# Redesigning a minibinder against a PTS EIIA domain

Our target was a PTS EIIA type-1 domain-containing protein from Bacilli.

Target sequence: MGKGAAIVPTAAGRVVAPFNGKVETIFHTKHAIGLKSEQGTELLIHVGIDTVKLDGKYFTSHVQSGDLIQAGDVLIDFDIEGIQQEGYDVTTPVIVTNTNDFLHKLMRKQMERLQ

Starting binder: GLSPIEKLALEFFEKIKGKNLSSEEKLKILLKLARKYYKDFPKLQKAVDKAEKNLKNIDEVFDELQDVWAKEVGEDVDFFDIIMFRIRLAVKRQ

Folding the sequences together gives this model.
């Protein structure tokens, strides 16, 4: 998939901009947001595991696709306790979404099948 | 083996590689691949039919596909979100 990390939020459920840049996409359900930095880094922040199934419940966006952002800007608020009470994990993957690495990984996976 | 969404993504990126396609042309390619790889999902196929009539509203198309996918297919939804995000970026870029 590309390089990534995971964040386990502890108190306030808040996604802030890690850099200056722009919002490429805020998902309709507000649980995930794609960013592009001024330097060209593409980042996907995906709040929780399987949380698209919450259909936007517990998520509030403060931004729209196309918005310019500065480091520290609040992007998404989410209700950690509400999400956990519904049975969902709030572990938040943060993924560098380099498209070439993605394709390379898939091609390698396919070639391994041809043994 | 590759999942249907992985196969779809590989073929999508192969088909647009090195070509000067409009966002609408790239979206048409995606929708044709969704018909190919998700034949057995009638609600998703209906969403694809609707999307073909709404090609100028790219974010709306992707939002609808995400919603229908999460409800009808329901497996590996985070992985689907990640792959479709990369495809959405490629569609929107000139």
């Amino acid at each position: 998939m590309g390089k990534g990390a995971a964040i386990v939020p502890t108190a306030a459920g808040r996604v802030v901009a890690p850099f200056n840049g722009k919002v490429e996409t805020i998902f309709h359900t507000k649980h995930a947001i794609g960013l592009k930095s001024e330097q060209g880094t593409e980042l996907l922040i995906h709040v929780g595991i399987d949380t698209v199934k919450l259909d936007g419940k517990y998520f509030t966006s403060h931004v729209q696709s196309g918005d310019l952002i500065q480091a520290g800007d609040v992007l998404i608020d989410f209700d950690i306790e509400g999400i956990q009470q519904e049975g969902y994990d709030v572990t938040t993957p943060v993924i560098v979404t380099n498209t070439n690495d993605f394709l390379h990984k898939l091609m390698r996976k396919q070639m391994e099948r041809l043994q | 083996g590759l999942s249907p969404i992985e196969k779809l993504a590989l073929e999508f990126f192969e088909k647009i590689k090195g070509k000067n396609l409009s966002s609408e042309e790239k979206l048409k390619i995606l929708l044709k691949l969704a018909r190919k790889y998700y034949k057995d999902f009638p609600k998703l196929q209906k969403a694809v039919d609707k999307a073909e009539k709404n090609l100028k509203n790219i974010d709306e198309v992707f939002d609808e596909l995400q919603d229908v996918w999460a409800k009808e297919v329901g497996e590996d939804v985070d992985f689907f979100d990640i792959i479709m995000f990369r495809i959405r970026l490629a569609v929107k870029r000139q």

Every structure and every shift in binding you will meet here was computed, and none was measured.

## Design 1: Phe85→Leu

We began in the binder's fifth helix, with Phe85→Leu. The phenylalanine lay against the target's Thr25, Phe27, Gly34, Leu44 and Thr97.

The predicted effect was negative, and the complex could not be modelled with confidence. Leucine is also hydrophobic, but it probably covered this patch less well than a broad, flat ring.

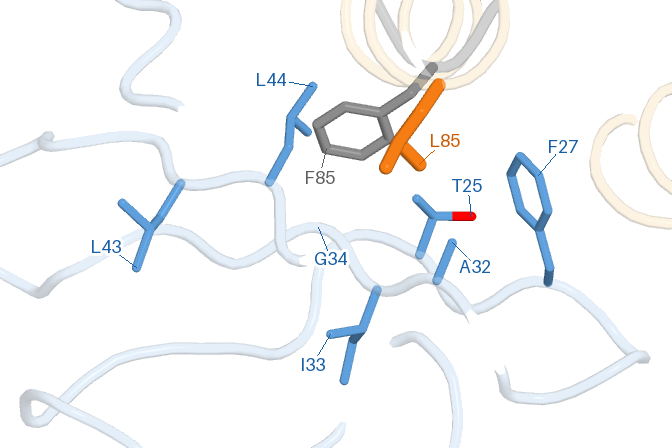
Phe85→Leu near the target's Thr25, Phe27, Gly34 and Leu44, with the old side chain gray, the new one orange and target residues blue. The close-ups each come from a single predicted structure, whose polar contacts are dashed; the text counts only contacts that most of the models share.

## Design 2: Asp67→Tyr, Ala70→Lys, Arg88→Ser

In the binder's fourth helix, Asp67 sat near a like charge, the target's Asp55, and Ala70 grazed target Val52. In the fifth, Arg88 rested on target Thr25.

Replacing all three was computed to be unfavorable. No reliable arrangement emerged, so we could not tell which change was responsible.

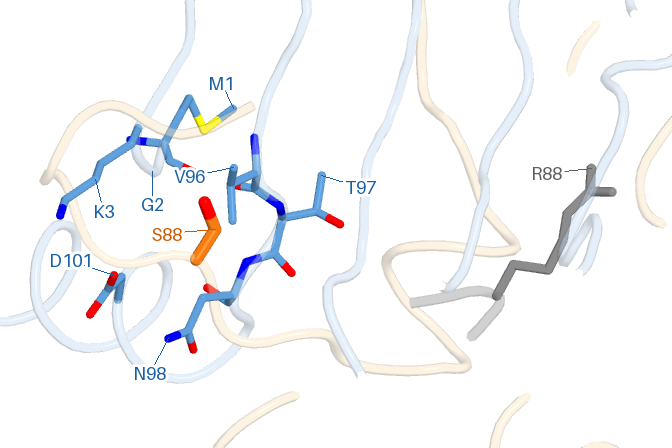
Arg88→Ser, overlaid on the earlier pose, with target Met1, Val96, Thr97 and Asn98.

## Design 3: Phe13→Tyr, Gln66→Pro, Asp81→Glu

Phe13, in the binder's first helix, touched the target's Thr99 and Leu103. Gln66 met target Phe27 and Val52, while Asp81 leaned on Phe27 and hydrogen-bonded to target His31 and His46.

This design was predicted to bind worse, and its placement was uncertain. Proline may have disrupted the fourth helix, though it was not tested alone.

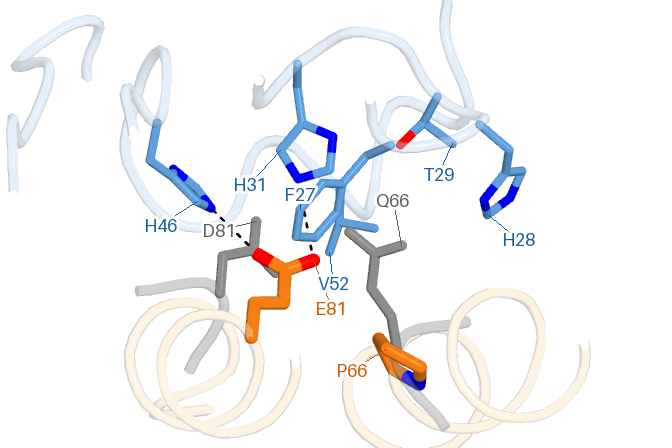
Asp81→Glu and Gln66→Pro beside target Phe27, His31, His46 and Val52.

## Design 4: Phe13→Asp, Asp63→Arg

Here Phe13's ring, next to target Thr99 and Leu103, gave way to an acid. Asp63, against the target's His28, became arginine.

The prediction came out negative, without a trustworthy structure. A charge beside leucine is one plausible cost, but the arginine may also have contributed.

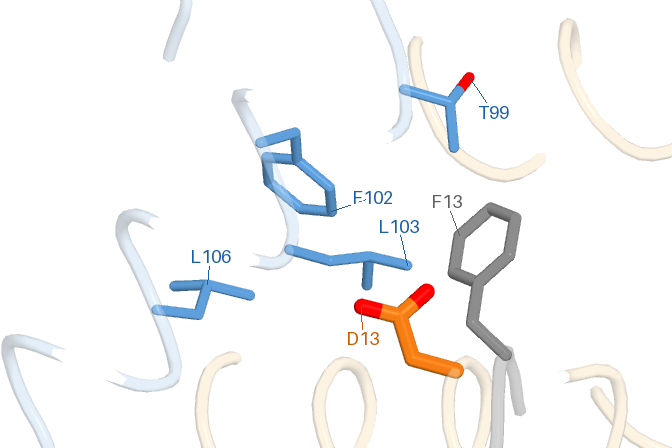
Phe13→Asp, superimposed on the earlier pose, with target Thr99, Phe102, Leu103 and Leu106.

## Design 5: Leu2→Met, Gln66→His, Ile82→Met

Leu2, in the binder's opening loop, touched the target's Lys109 and Gln110. Gln66 lay on target Phe27 and Val52, and Ile82 on target Met1, Leu44 and Ile95.

Predicted binding was essentially unchanged, so the starting binder remained the current lead. Met82 kept the isoleucine's partners, His66 kept Phe27, and Met2 only brushed target Met107. Small gains elsewhere may have offset the losses.

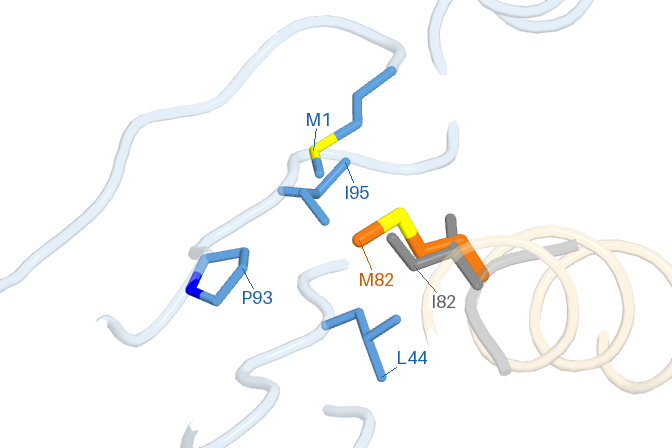
Ile82→Met among target Met1, Leu44, Pro93 and Ile95.

## Design 6: Asp78→Met, Asp81→Pro, Arg86→Phe

Now consider the polar side chains of the fifth helix. Asp78 hydrogen-bonded to the target's His46 and Asp50 backbone, and Asp81 to its His31 and His46. Arg86 bonded to the backbone of target Met1 and lay along Thr97 and Phe102.

The computed effect was unfavorable, with no dependable pose. None of the new side chains could make those bonds, and proline probably strained the helix.

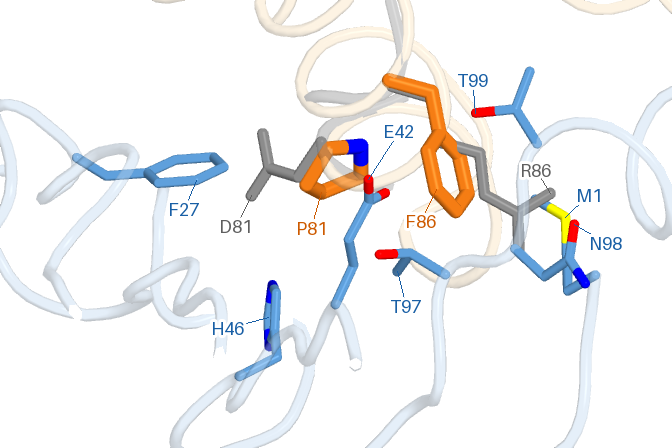
Arg86→Phe and Asp81→Pro, laid over the earlier pose, with target Met1, Phe27, His46 and Thr97.

## Design 7: Ile83→Asn, Leu89→Met

Along the same helix, Ile83 rested against the target's Phe102, and Leu89 against its Glu24.

The pair was predicted to bind worse, and the model could not settle on a complex. Asparagine may have been a poor partner for that aromatic ring, though we could not separate the changes.

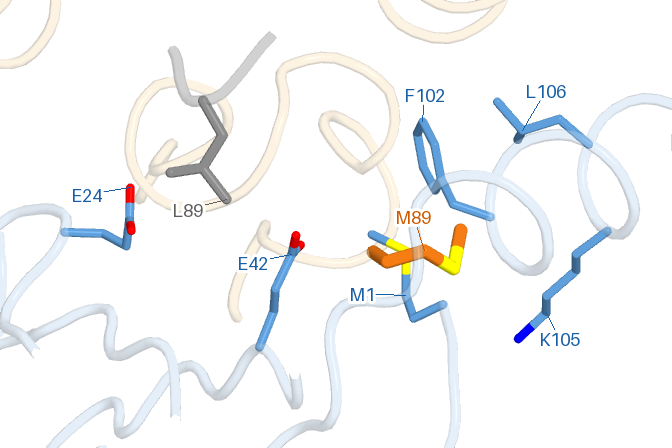
Leu89→Met, overlaid on the earlier pose, with target Met1, Glu24, Glu42 and Phe102.

## Design 8: Asp67→Ala, Val77→Ile

Asp67 was the acid near target Asp55. Val77 nestled against the target's Asp50, Val52 and Lys53.

The predicted effect was negative, and the binder's position was in doubt. Perhaps Val77 had no room to grow, or Asp67 was useful despite its charge.

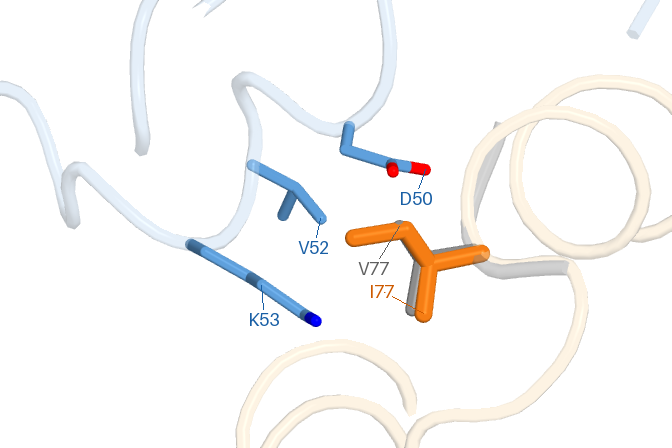
Val77→Ile against target Asp50, Val52 and Lys53.

## Design 9: Leu2→Ser, Gln66→Leu

We returned to Leu2, beside target Lys109 and Gln110, and Gln66, beside target Phe27 and Val52.

The computed effect was about neutral, and the current lead stayed. Leu66 kept both neighbors, while Ser2 made no lasting contact. That suggested the binder's tip contributed little.

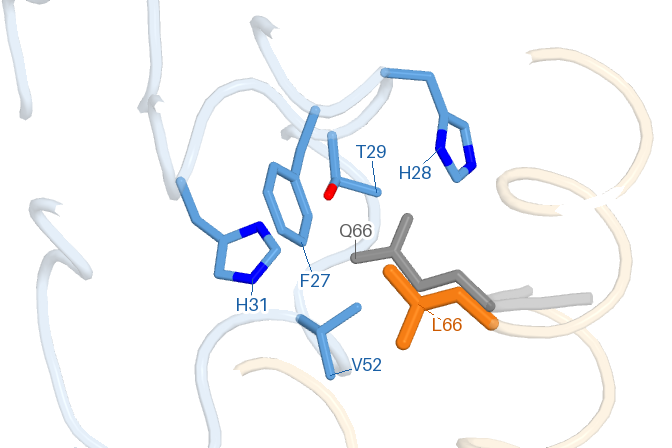
Gln66→Leu with target Phe27, His28, Thr29 and Val52.

## Design 10: Lys71→His

Lys71, in the binder's fourth helix, made only glancing contact with the target's Asp55.

With histidine there, the design was predicted to bind far better, and it became the current lead. His71 lay against target Lys53 and Asp55 and hydrogen-bonded to the aspartate, while the binder's Asp81 settled against target His46. A compact ring probably held its place better than a long, flexible chain, and avoided putting a full positive charge beside Lys53.

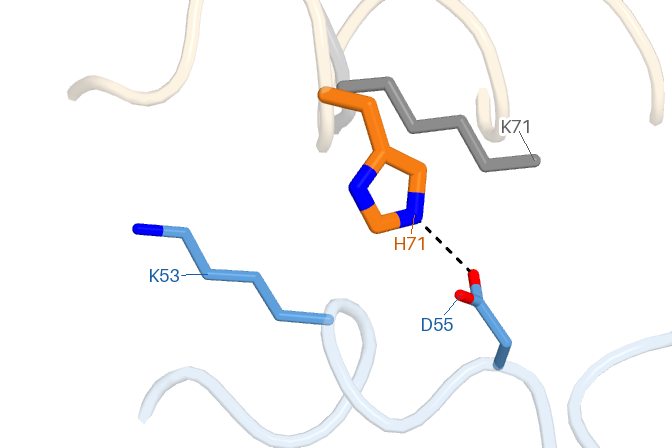
Lys71→His beside target Lys53 and Asp55.

## Design 11: Ser3→Gly, Leu10→Ile, Asp81→Glu

With His71 in place, Ser3 skimmed the target's Arg113, and Leu10 rested on its Leu106. Asp81 touched target Phe27 and His46 and hydrogen-bonded to His31 and His46.

The predicted effect was strongly negative. Glu81 kept its hydrogen bonds, but Gly3 lost contact and Ile10 only grazed target Met107. The binder's Phe13 and Ile83 also left target Phe102, and Ile82 left target Leu44. Looser hydrophobic packing was a likely cause.

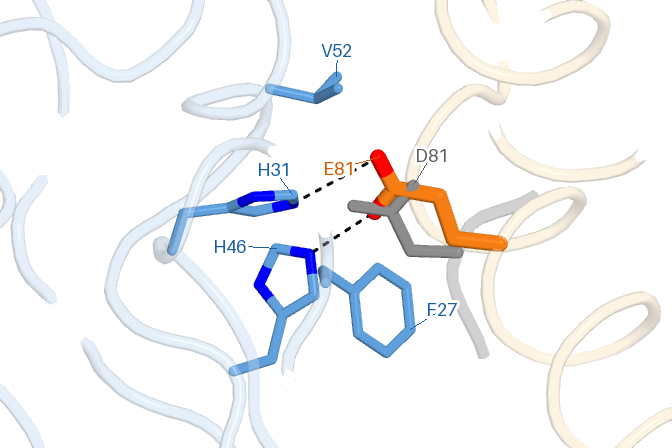
Asp81→Glu with target Phe27, His31, His46 and Val52.

## Design 12: Gln66→Glu, Asp67→Arg, Leu89→Phe

In the current lead, Gln66 touched target Val52, and Leu89 touched target Glu24. Asp67, still near the target's Asp55, now hydrogen-bonded to its His28.

These changes were computed to be highly unfavorable, leaving no credible pose. You might expect arginine to suit a nearby acid, but any benefit may have been outweighed by losing the His28 bond, or by the other changes.

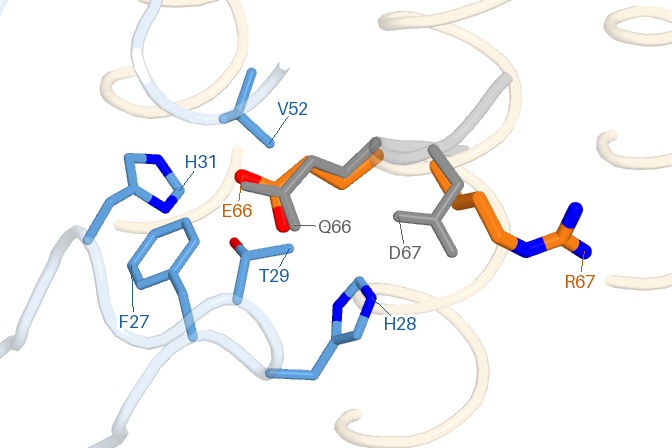
Gln66→Glu and Asp67→Arg near target Phe27, His28, Thr29 and Val52.

## Design 13: Ile82→Leu, Phe85→Tyr

Both positions faced the target's strands. Ile82 met target Leu44 and Ile95, and Phe85 covered target Thr25, Phe27, Gly34 and Leu44.

The predicted effect was positive, and both changes entered the current lead. Leu82 added contact with target Met1, and Tyr85 reached target Glu24. Keeping the hydrophobic core while extending its edges may have helped, though this design alone could not divide the credit.

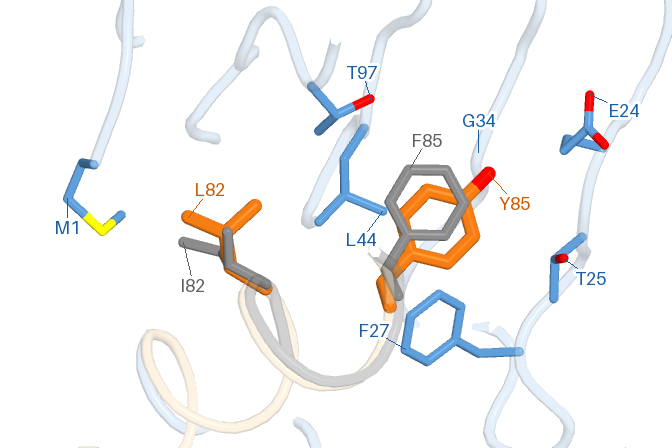
Phe85→Tyr and Ile82→Leu with target Met1, Glu24, Thr25, Phe27 and Leu44.

## Design 14: Leu2→Tyr, Ile83→Thr, Leu89→Phe

Leu2 lay by the target's Lys109 and Gln110, Ile83 by its Phe102, and Leu89 by its Glu24.

Binding was predicted to be much worse, and the structure was unreliable. A polar residue at 83 and phenylalanine at 89 had each appeared in an unfavorable design before, making both suspects, though neither was isolated.

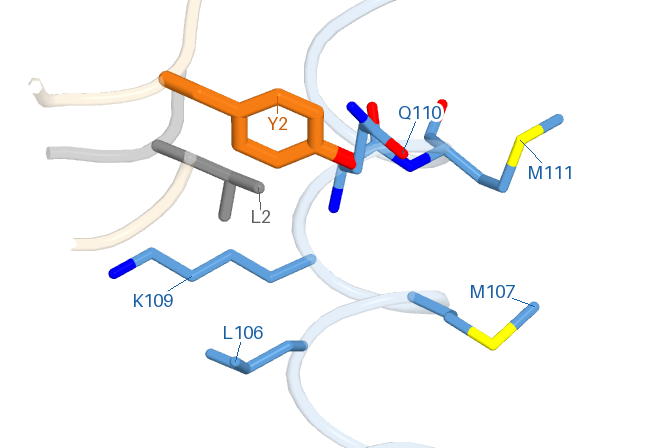
Leu2→Tyr, superimposed on the earlier pose, with target Leu106, Met107, Lys109 and Gln110.

## Design 15: Asp81→Asn, Arg86→Gln, Leu89→Lys

Asp81 touched target Phe27 and hydrogen-bonded to target His31. Arg86 bonded to the target's backbone at Met1 and Val96 and lay on Thr97 and Phe102. Leu89 sat against target Glu24.

This combination was computed to be favorable and became the current lead. Lys89 kept the Glu24 contact and formed a salt bridge with target Glu42. Both it and Gln86 hydrogen-bonded to the backbone of Thr97, while Asn81 merely brushed target Val52. Lysine plausibly suited this acidic corner better than leucine, but the gain belonged to the set.

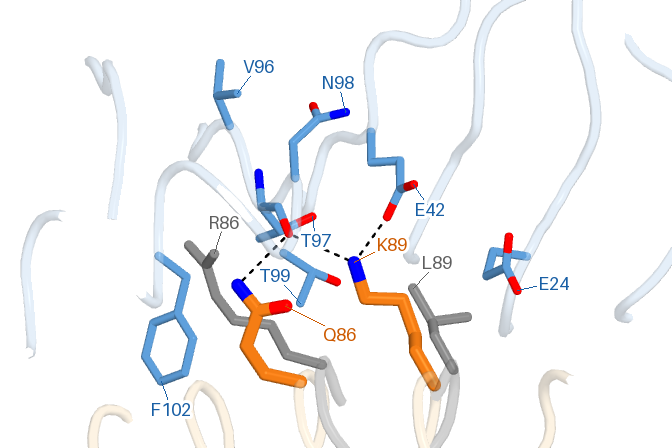
Arg86→Gln and Leu89→Lys with target Glu24, Glu42, Thr97 and Phe102.

## Design 16: Tyr85→Phe

This change removed just the hydroxyl from the ring covering target Thr25, Phe27, Gly34 and Leu44.

The design was predicted to bind worse, so tyrosine stayed, now with evidence of its own. Phe85 kept those partners and added target Thr97, while the binder's Leu82 lost target Ile95. The contacts did not clearly explain the preference; the hydroxyl may have subtly influenced how the helix sat.

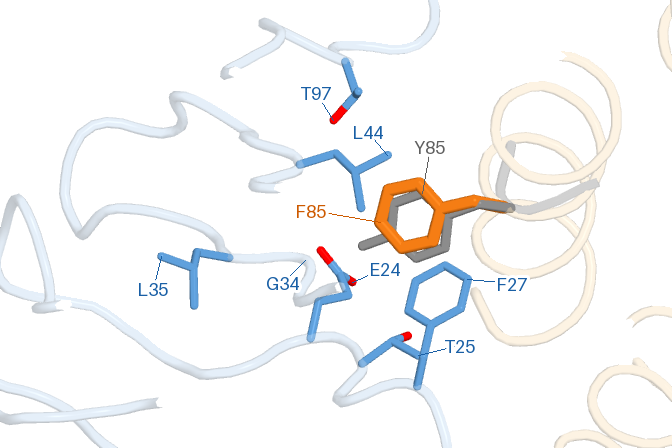
Tyr85→Phe among target Glu24, Thr25, Phe27, Leu44 and Thr97.

## Design 17: Gln66→Asp, Asp67→Thr, Lys89→Ile

Gln66 now hydrogen-bonded to target Thr29 and touched Val52, and Asp67 bonded to target His28. Lys89 held the target's Glu24, Glu42 and Thr97 backbone.

The predicted effect was sharply negative. Asp66 and Thr67 made only faint contacts, and Ile89 kept only Glu24. The binder's Val77 also slipped from target Asp50 and Lys53. New bonds from Gln86 to target Thr99 apparently could not make up for these losses.

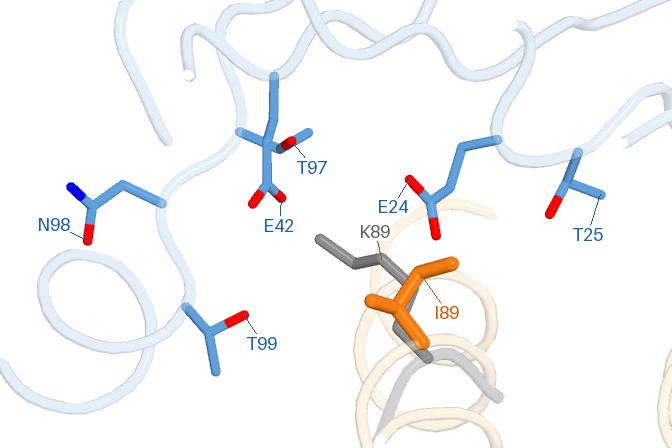
Lys89→Ile near target Glu24, Glu42 and Thr97.

## Design 18: His71→Arg, Asn81→Leu

His71 rested on the target's Lys53 and hydrogen-bonded to its Asp55. Asn81 scarcely reached target Val52.

Together the changes were computed to be very unfavorable. Arg71 made a salt bridge with Asp55 but left Lys53, and Leu81 met target Phe27 and Val52. Farther away, the binder's Leu2 and Glu6 lost packing against target Lys109, and Glu6 against target Leu106. Attractive local contacts may have come at the expense of the overall fit.

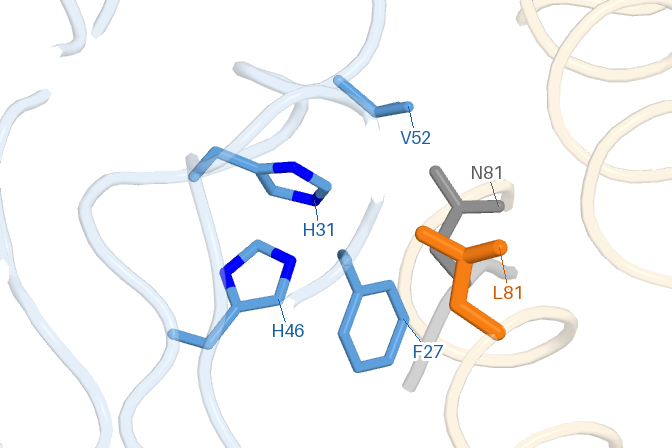
Asn81→Leu with target Phe27, His31, His46 and Val52.

## What this target wants from a binder

Design 15 was the best overall, carrying Lys71→His, Asp81→Asn, Ile82→Leu, Phe85→Tyr, Arg86→Gln and Leu89→Lys. It was predicted to bind far better than the start, and its interface was modelled with confidence.

Final binder: GLSPIEKLALEFFEKIKGKNLSSEEKLKILLKLARKYYKDFPKLQKAVDKAEKNLKNIDEVFDELQDVWAHEVGEDVDFFNLIMYQIRKAVKRQ

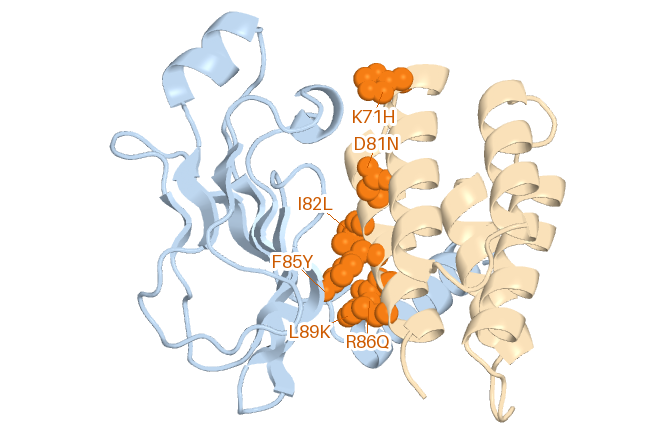
The whole final complex, with the target pale blue, the binder pale orange and side chains that differ from the start as orange spheres.

So what did the predictions favor? The clearest preferences came from single changes: histidine at binder position 71, against the target's Lys53 and Asp55, and an aromatic ring at 85, preferably tyrosine, over its Thr25, Phe27, Gly34 and Leu44.

The rest was inferred from combined changes. The predictions favored hydrophobic side chains at binder positions 10, 13, 82 and 83, facing target Ile95, Phe102, Leu103 and Leu106, and a small valine at 77. Around these they favored polar partners: Gln66 for target Thr29, Asp63 and Asp67 for target His28, Asp78 for target His46, Gln86 for the target's Thr97 backbone, and Lys89 for its Glu24 and Glu42. Position 2 seemed more forgiving.

They argued against helical prolines, polar replacements at 13 or 83, hydrophobic residues at 89, and glutamate or leucine at 81. Nor did they reward removing Asp67, despite the like charge nearby: every design that replaced it was predicted to bind worse.